Side-chain changes in a nanobody designed against arsenate reductase

The target is a bacterial arsenate reductase.

Target sequence: MALTFYWYPKCGTCRKAKKWLDEHEIAYEAVHIVENPPSKAQLKDYYEKSGLEIKKLFNTSGQKYRELGLKDKIPALSEDELLEMLASDGMLIKRPILAGDAFALFGFNEEDYEKNL

Starting nanobody, numbered sequentially along the chain: QVQLVESGGGLAKPGGSLRLSCVATGTIFSKDLLGWYRQAPGKDRELVAEILDETYAYYADSVKGRFTISRDDAKNAVYLQMSDLKSEDTAVYYCNINRFLNPDVDDNYIDYWGQGTRVTVSS

Predicted starting complex, target first:
Amino acid sequence: MALTFYWYPKCGTCRKAKKWLDEHEIAYEAVHIVENPPSKAQLKDYYEKSGLEIKKLFNTSGQKYRELGLKDKIPALSEDELLEMLASDGMLIKRPILAGDAFALFGFNEEDYEKNL
Amino acid sequence: QVQLVESGGGLAKPGGSLRLSCVATGTIFSKDLLGWYRQAPGKDRELVAEILDETYAYYADSVKGRFTISRDDAKNAVYLQMSDLKSEDTAVYYCNINRFLNPDVDDNYIDYWGQGTRVTVSS
């Protein structure tokens, strides 16, 4: 199974997820989500695999999210526009992302990692 | 008081090599993220390379294959070996320690920065 792990090393949640993967000897390709964010096409694929509402793909606790006023703007934008916005700035994306062939997980939840790995 | 002392910068010709060193005083490296950043005139500061431990090192695409970051915890030091230097590598290089204050809260960290060391690559 080919796994891609998008993470931000300065994020505590991301470090917890990486530690969990390493301790369970899970093989993955690590990608720096801020320096090399997923493309719009990749985000669309991950969104569809995640089963989440699109607002859950946003880093709502982030300074960039607040500065752009995205809480009020998200309801007025299309999914295509929101995916484009996420692809344009890795600081906006909920992290980490663990993407596999049949799933994409946003954030770190140990039960979700256990169920899919 | 934490101080980061950089050295090893200077003038190089294209294709040359330099080794940057950064020694910390007033602290001991822990599970810190250690990095090298650079800022060229008129540009934003950018990440060049960073290292956490034996399981993680990152390199910007522009330097991958040419630069190597390493750490020596016994010497409390982080290094950047730069090879095959290009004019585009001309910048002030900054050493960075990124340390979590509370790892359970995202983005709750402190950055320590050096004063920078200048690297000039010119023919």

All structures and outcomes here are computed rather than measured, so every effect on binding is a prediction.

Step 1. D104Y replaces a CDR3 aspartate that forms a salt bridge with K16, on a target helix. The variant ranks worse than the parent, meaning the best design so far. Tyrosine only grazes K16, and the nanobody also loses contacts from L52 to target R15 and from D107 to target R95. A neutral ring is probably a poor substitute for an acid beside this lysine.

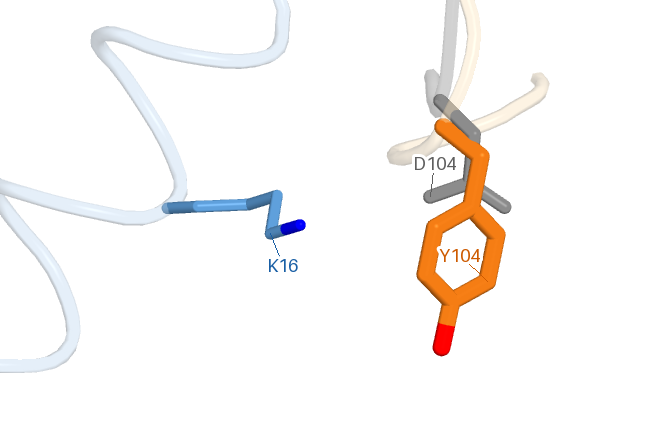
D104Y beside target K16, with the old side chain gray, the new one orange and target residues blue. Each close-up shows one of several predicted models, with close polar atoms joined by dashes; only those that persist from model to model count as bonds in the text.

Step 2. Y56D changes a CDR2 tyrosine that rests against target W7 and P9. This ranks worse. The aspartate pairs with target K18 but leaves W7 and P9, while nanobody D106 loses contact with target C11. The salt bridge apparently cannot make up for uncovering a nonpolar patch.

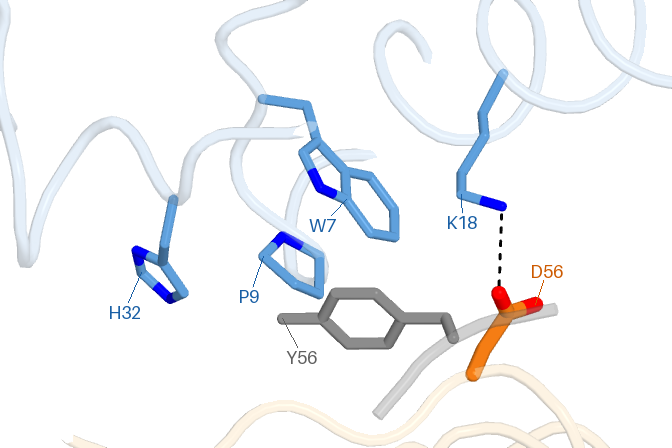
Y56D with target W7, P9, K18 and H32.

Step 3. P103E alters a CDR3 proline that only brushes target G12 and K16. The ranking is about the same, and the parent stays. Glutamate forms a salt bridge with target R15, and nanobody L52 reaches target W7. Nanobody D53 pairs with target K18 but also nears the like-charged D22, while the D106 contact with target C11 and the D107 bridge to target R95 disappear. Gains and losses may cancel.

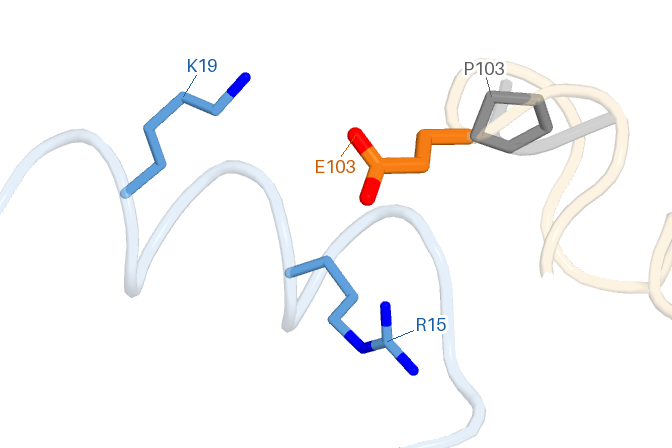
P103E with target R15 and K19.

Step 4. N96R changes an asparagine at the base of CDR3 that has no consistent contact with the target. The result ranks far worse, and no reliable bound arrangement emerges. Contacts cannot explain this, though a long, positive side chain might crowd the nanobody residues around target K10 or repel that lysine.

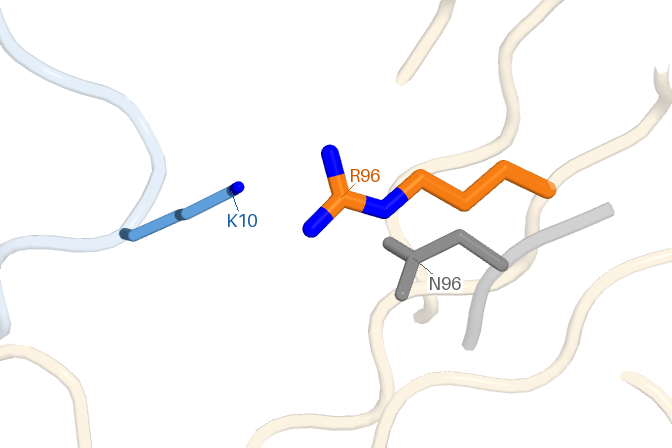
N96R near target K10.

Step 5. L52F enlarges a CDR2 leucine lying against target R15. It ranks level with the parent and is not kept. The ring touches target W7, R15 and K18, nanobody Y56 reaches target A30, and D53 again approaches target K18 and D22. However, nanobody Y58 leaves target H32, and D106 loses its C11 contact and a hydrogen bond to T13. The extra bulk seems to redistribute contacts without net benefit.

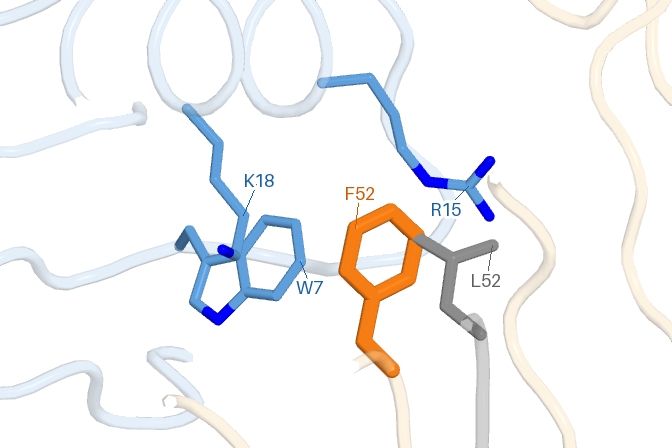
L52F with target W7, R15 and K18.

Step 6. L33I swaps a CDR1 leucine, seated on P9 and K10 of a target loop, for its isomer. The parent ranks better than this variant. Isoleucine touches target W7, P9 and R15 but gives up K10, and nanobody L52 loses R15. Branching nearer the backbone probably fits this loop less well, even though the side chain remains nonpolar.

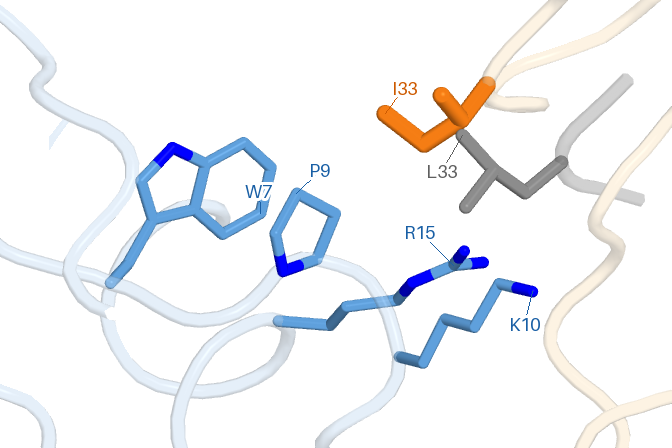
L33I with target W7, P9, K10 and R15.

Step 7. E50D shortens a CDR2 glutamate that only skims target P9 and H32. The design ranks far worse, with no dependable model of the complex. Since the charge is preserved, the reach or shape of glutamate likely matters more than its faint contacts suggest.

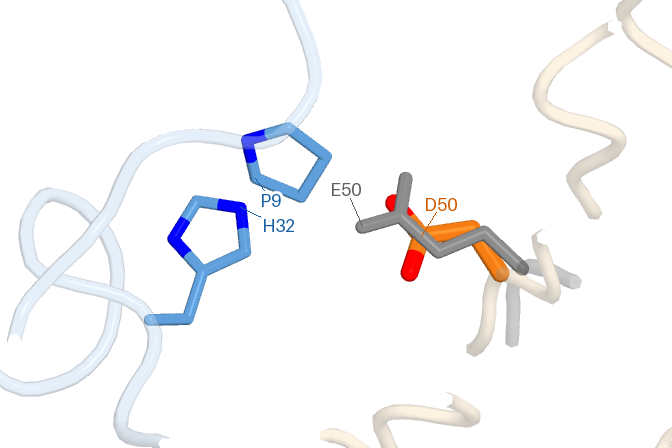
E50D with target P9 and H32.

Step 8. Y56W replaces the CDR2 tyrosine lying on target W7 and P9. The variant ranks better and becomes the parent. Tryptophan keeps both contacts and extends to target K18 and A30, while nanobody E50 gains a hydrogen bond to target H32. The gain comes despite D106 losing its hold on target C11 and T13. Together with step 2, this suggests that the patch beside the target's strands rewards a broad aromatic surface.

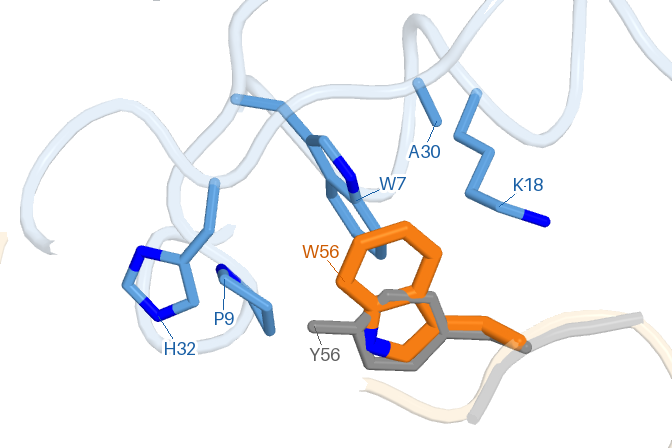
Y56W with target W7, P9, K18, A30 and H32.

Step 9. L52F is now made alongside W56, in a parent whose leucine touches target W7 and R15. Here it ranks far worse. Phenylalanine adds target K18, nanobody N98 gains a hydrogen bond to target R15, and D53 again lies near both K18 and the like-charged D22. That acid pairing also arose in step 5 without an overall penalty, so these contacts do not explain the drop. Possibly F52 and W56 compete for room around target W7, where the smaller tyrosine left enough space.

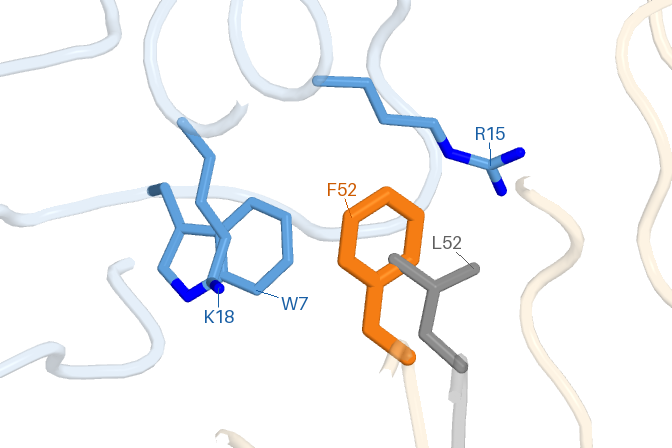
L52F with target W7, R15 and K18.

Step 10. S30D changes a CDR1 serine that makes no lasting contact with the target. The design ranks better, and D30 is carried forward with W56. The aspartate makes no lasting contact either, although nanobody W56 now touches target H32. The cause is uncertain; added negative charge may suit a target face rich in lysine and arginine, or may subtly alter CDR1.

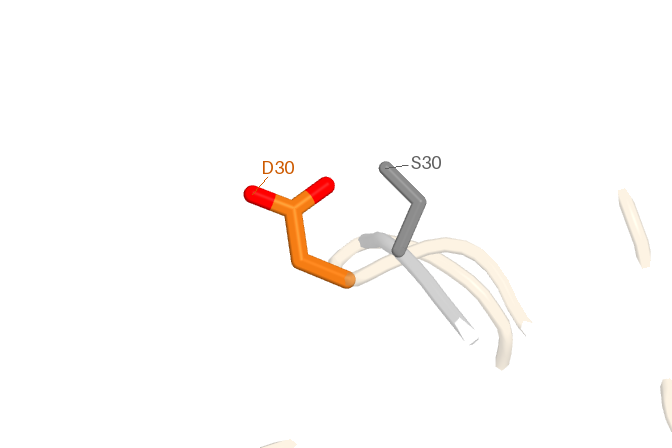
S30D, with no target residue close enough to be drawn.

Step 11. T55D replaces a CDR2 threonine that is hydrogen-bonded to target K18. It ranks worse than the parent. The aspartate forms no stable contact, so the hydrogen bond is lost and no salt bridge replaces it. The nearby target D22 may make this a poor place for an acid.

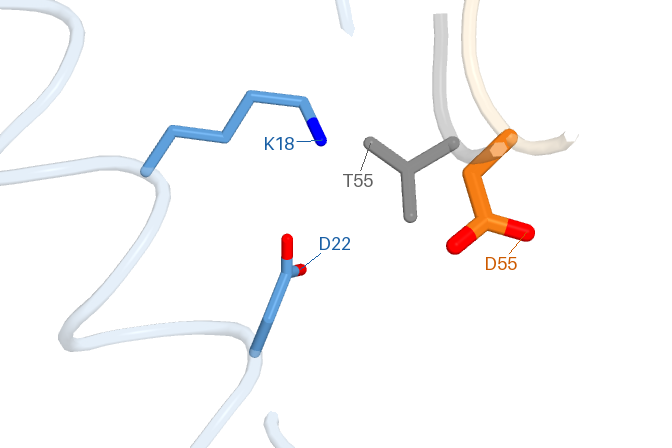
T55D with target K18 and D22.

Step 12. N98A trims a CDR3 asparagine that lies against target K10. The change ranks worse. Alanine still touches K10, and nanobody D106 gains hydrogen bonds to target G12 and T13, so the contacts offer no clear explanation. The amide may give a closer fit around the lysine or help support CDR3.

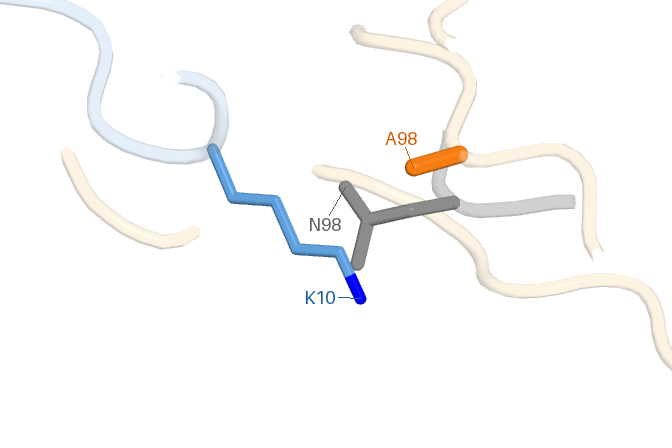
N98A beside target K10.

Step 13. D111S removes the CDR3 carboxylate that forms a salt bridge with target K10. This design ranks far worse. Serine has no persistent target contact, and nanobody L52 loses target R15. New contacts from W56 to target K18 and from D106 to the backbone of target G12 and T13 do not compensate. Pairing the charge of K10 appears central to the predicted binding.

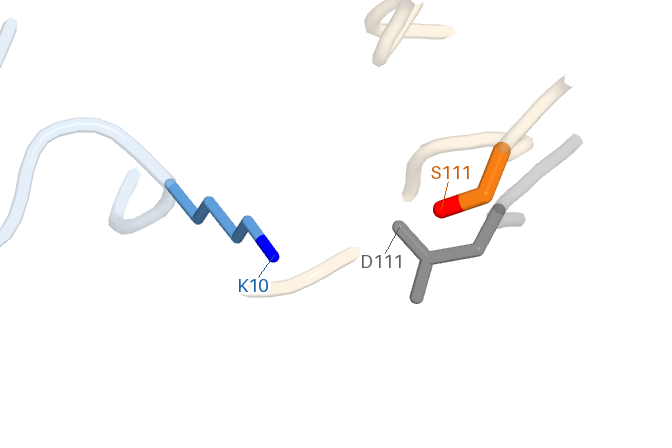
D111S beside target K10.

Step 14. P103Q changes the CDR3 proline, which in this parent lightly touches target G12 and T13. The ranking is essentially unchanged, so proline stays. Glutamine settles against G12, with no other contacts gained or lost. As in step 3, the position seems to tolerate a longer polar side chain without profiting from it.

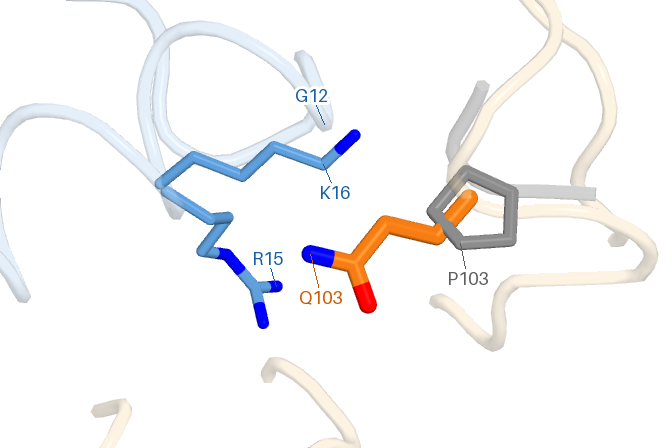
P103Q with target G12, R15 and K16.

Step 15. E50R reverses the charge of the CDR2 glutamate, now hydrogen-bonded to target H32. The variant ranks far worse and cannot be placed on the target with confidence. Arginine may be too bulky, and its charge may be unwelcome near target K10. Because aspartate also fares badly, the site probably needs the particular length of glutamate, perhaps along with its charge.

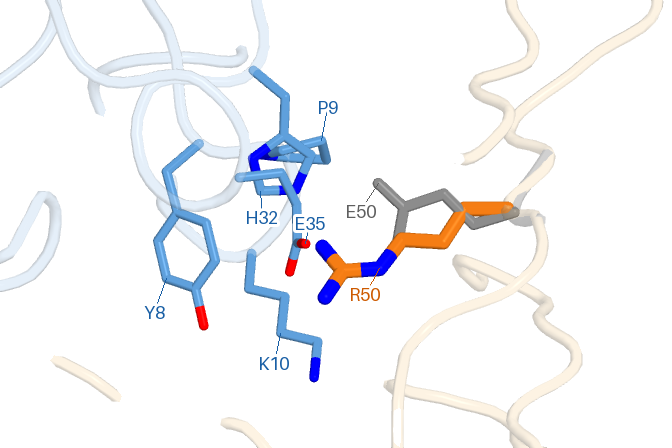
E50R laid onto the parent's pose, with target Y8, P9, K10, H32 and E35.

Step 16. T55L puts a nonpolar side chain in place of the CDR2 threonine that bonds to target K18. The outcome is a worse ranking. Leucine lies against target D22 instead, and nanobody W56 picks up K18. Both replacements at position 55 lose the hydrogen bond, which suggests that a small hydroxyl-bearing residue suits this charged stretch of helix.

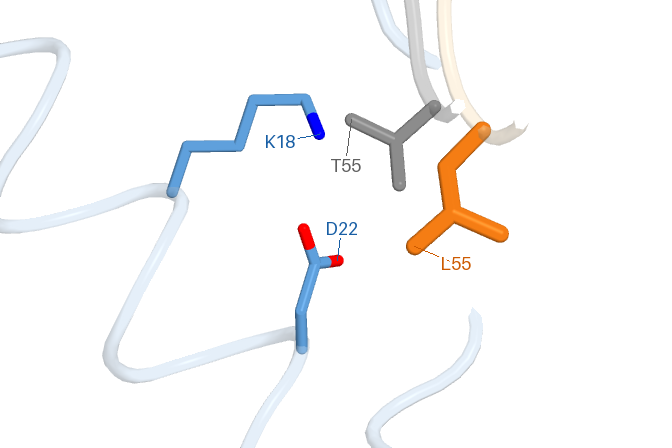
T55L with target K18 and D22.

The best design carries S30D+Y56W. It ranks far better than the starting nanobody, and its interface is predicted with confidence.

Final sequence: QVQLVESGGGLAKPGGSLRLSCVATGTIFDKDLLGWYRQAPGKDRELVAEILDETWAYYADSVKGRFTISRDDAKNAVYLQMSDLKSEDTAVYYCNINRFLNPDVDDNYIDYWGQGTRVTVSS

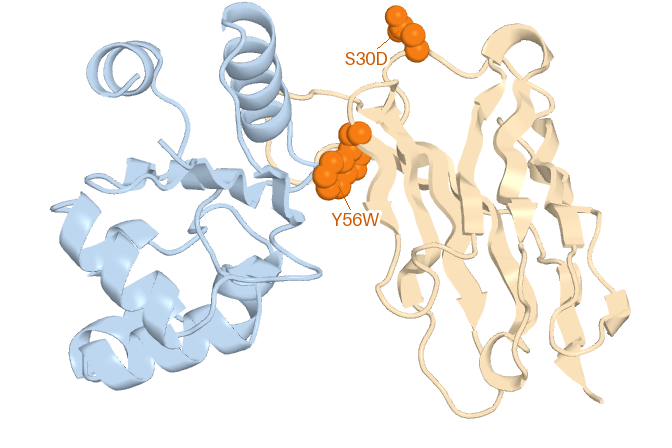
The final complex, with the target pale blue, the nanobody pale orange and the side chains that differ from the start shown as orange spheres.

The predictions favor a binder that encloses target K10. Nanobody D111 supplies the salt bridge and framework Y37 a hydrogen bond, with L33, N98, F100 and Y109 packed around the lysine. Beside this site, target W7, P9, A30 and H32 favor a large aromatic at position 56, flanked by leucine at 52 and a glutamate at 50 that bonds to H32. Along the target helix, the preferred partners are an acid at 104 for K16 and threonine at 55 for K18. Aspartate at 30 helps without direct contact, whereas position 103 is tolerant.

Other contacts in the final model come from positions that were never varied: the nanobody K31 backbone bonds to target R15, L47 and Y58 cover target E35, and D106 engages target N59, S61 and R95.

The predictions argue against removing the acids at 104 and 111, placing arginine at 50 or 96, shortening E50 or N98, changing the branching of L33, and combining F52 with W56. Extra charge pairs or contacts alone bring no dependable gain, so the favored design extends aromatic coverage while preserving the fit around target K10.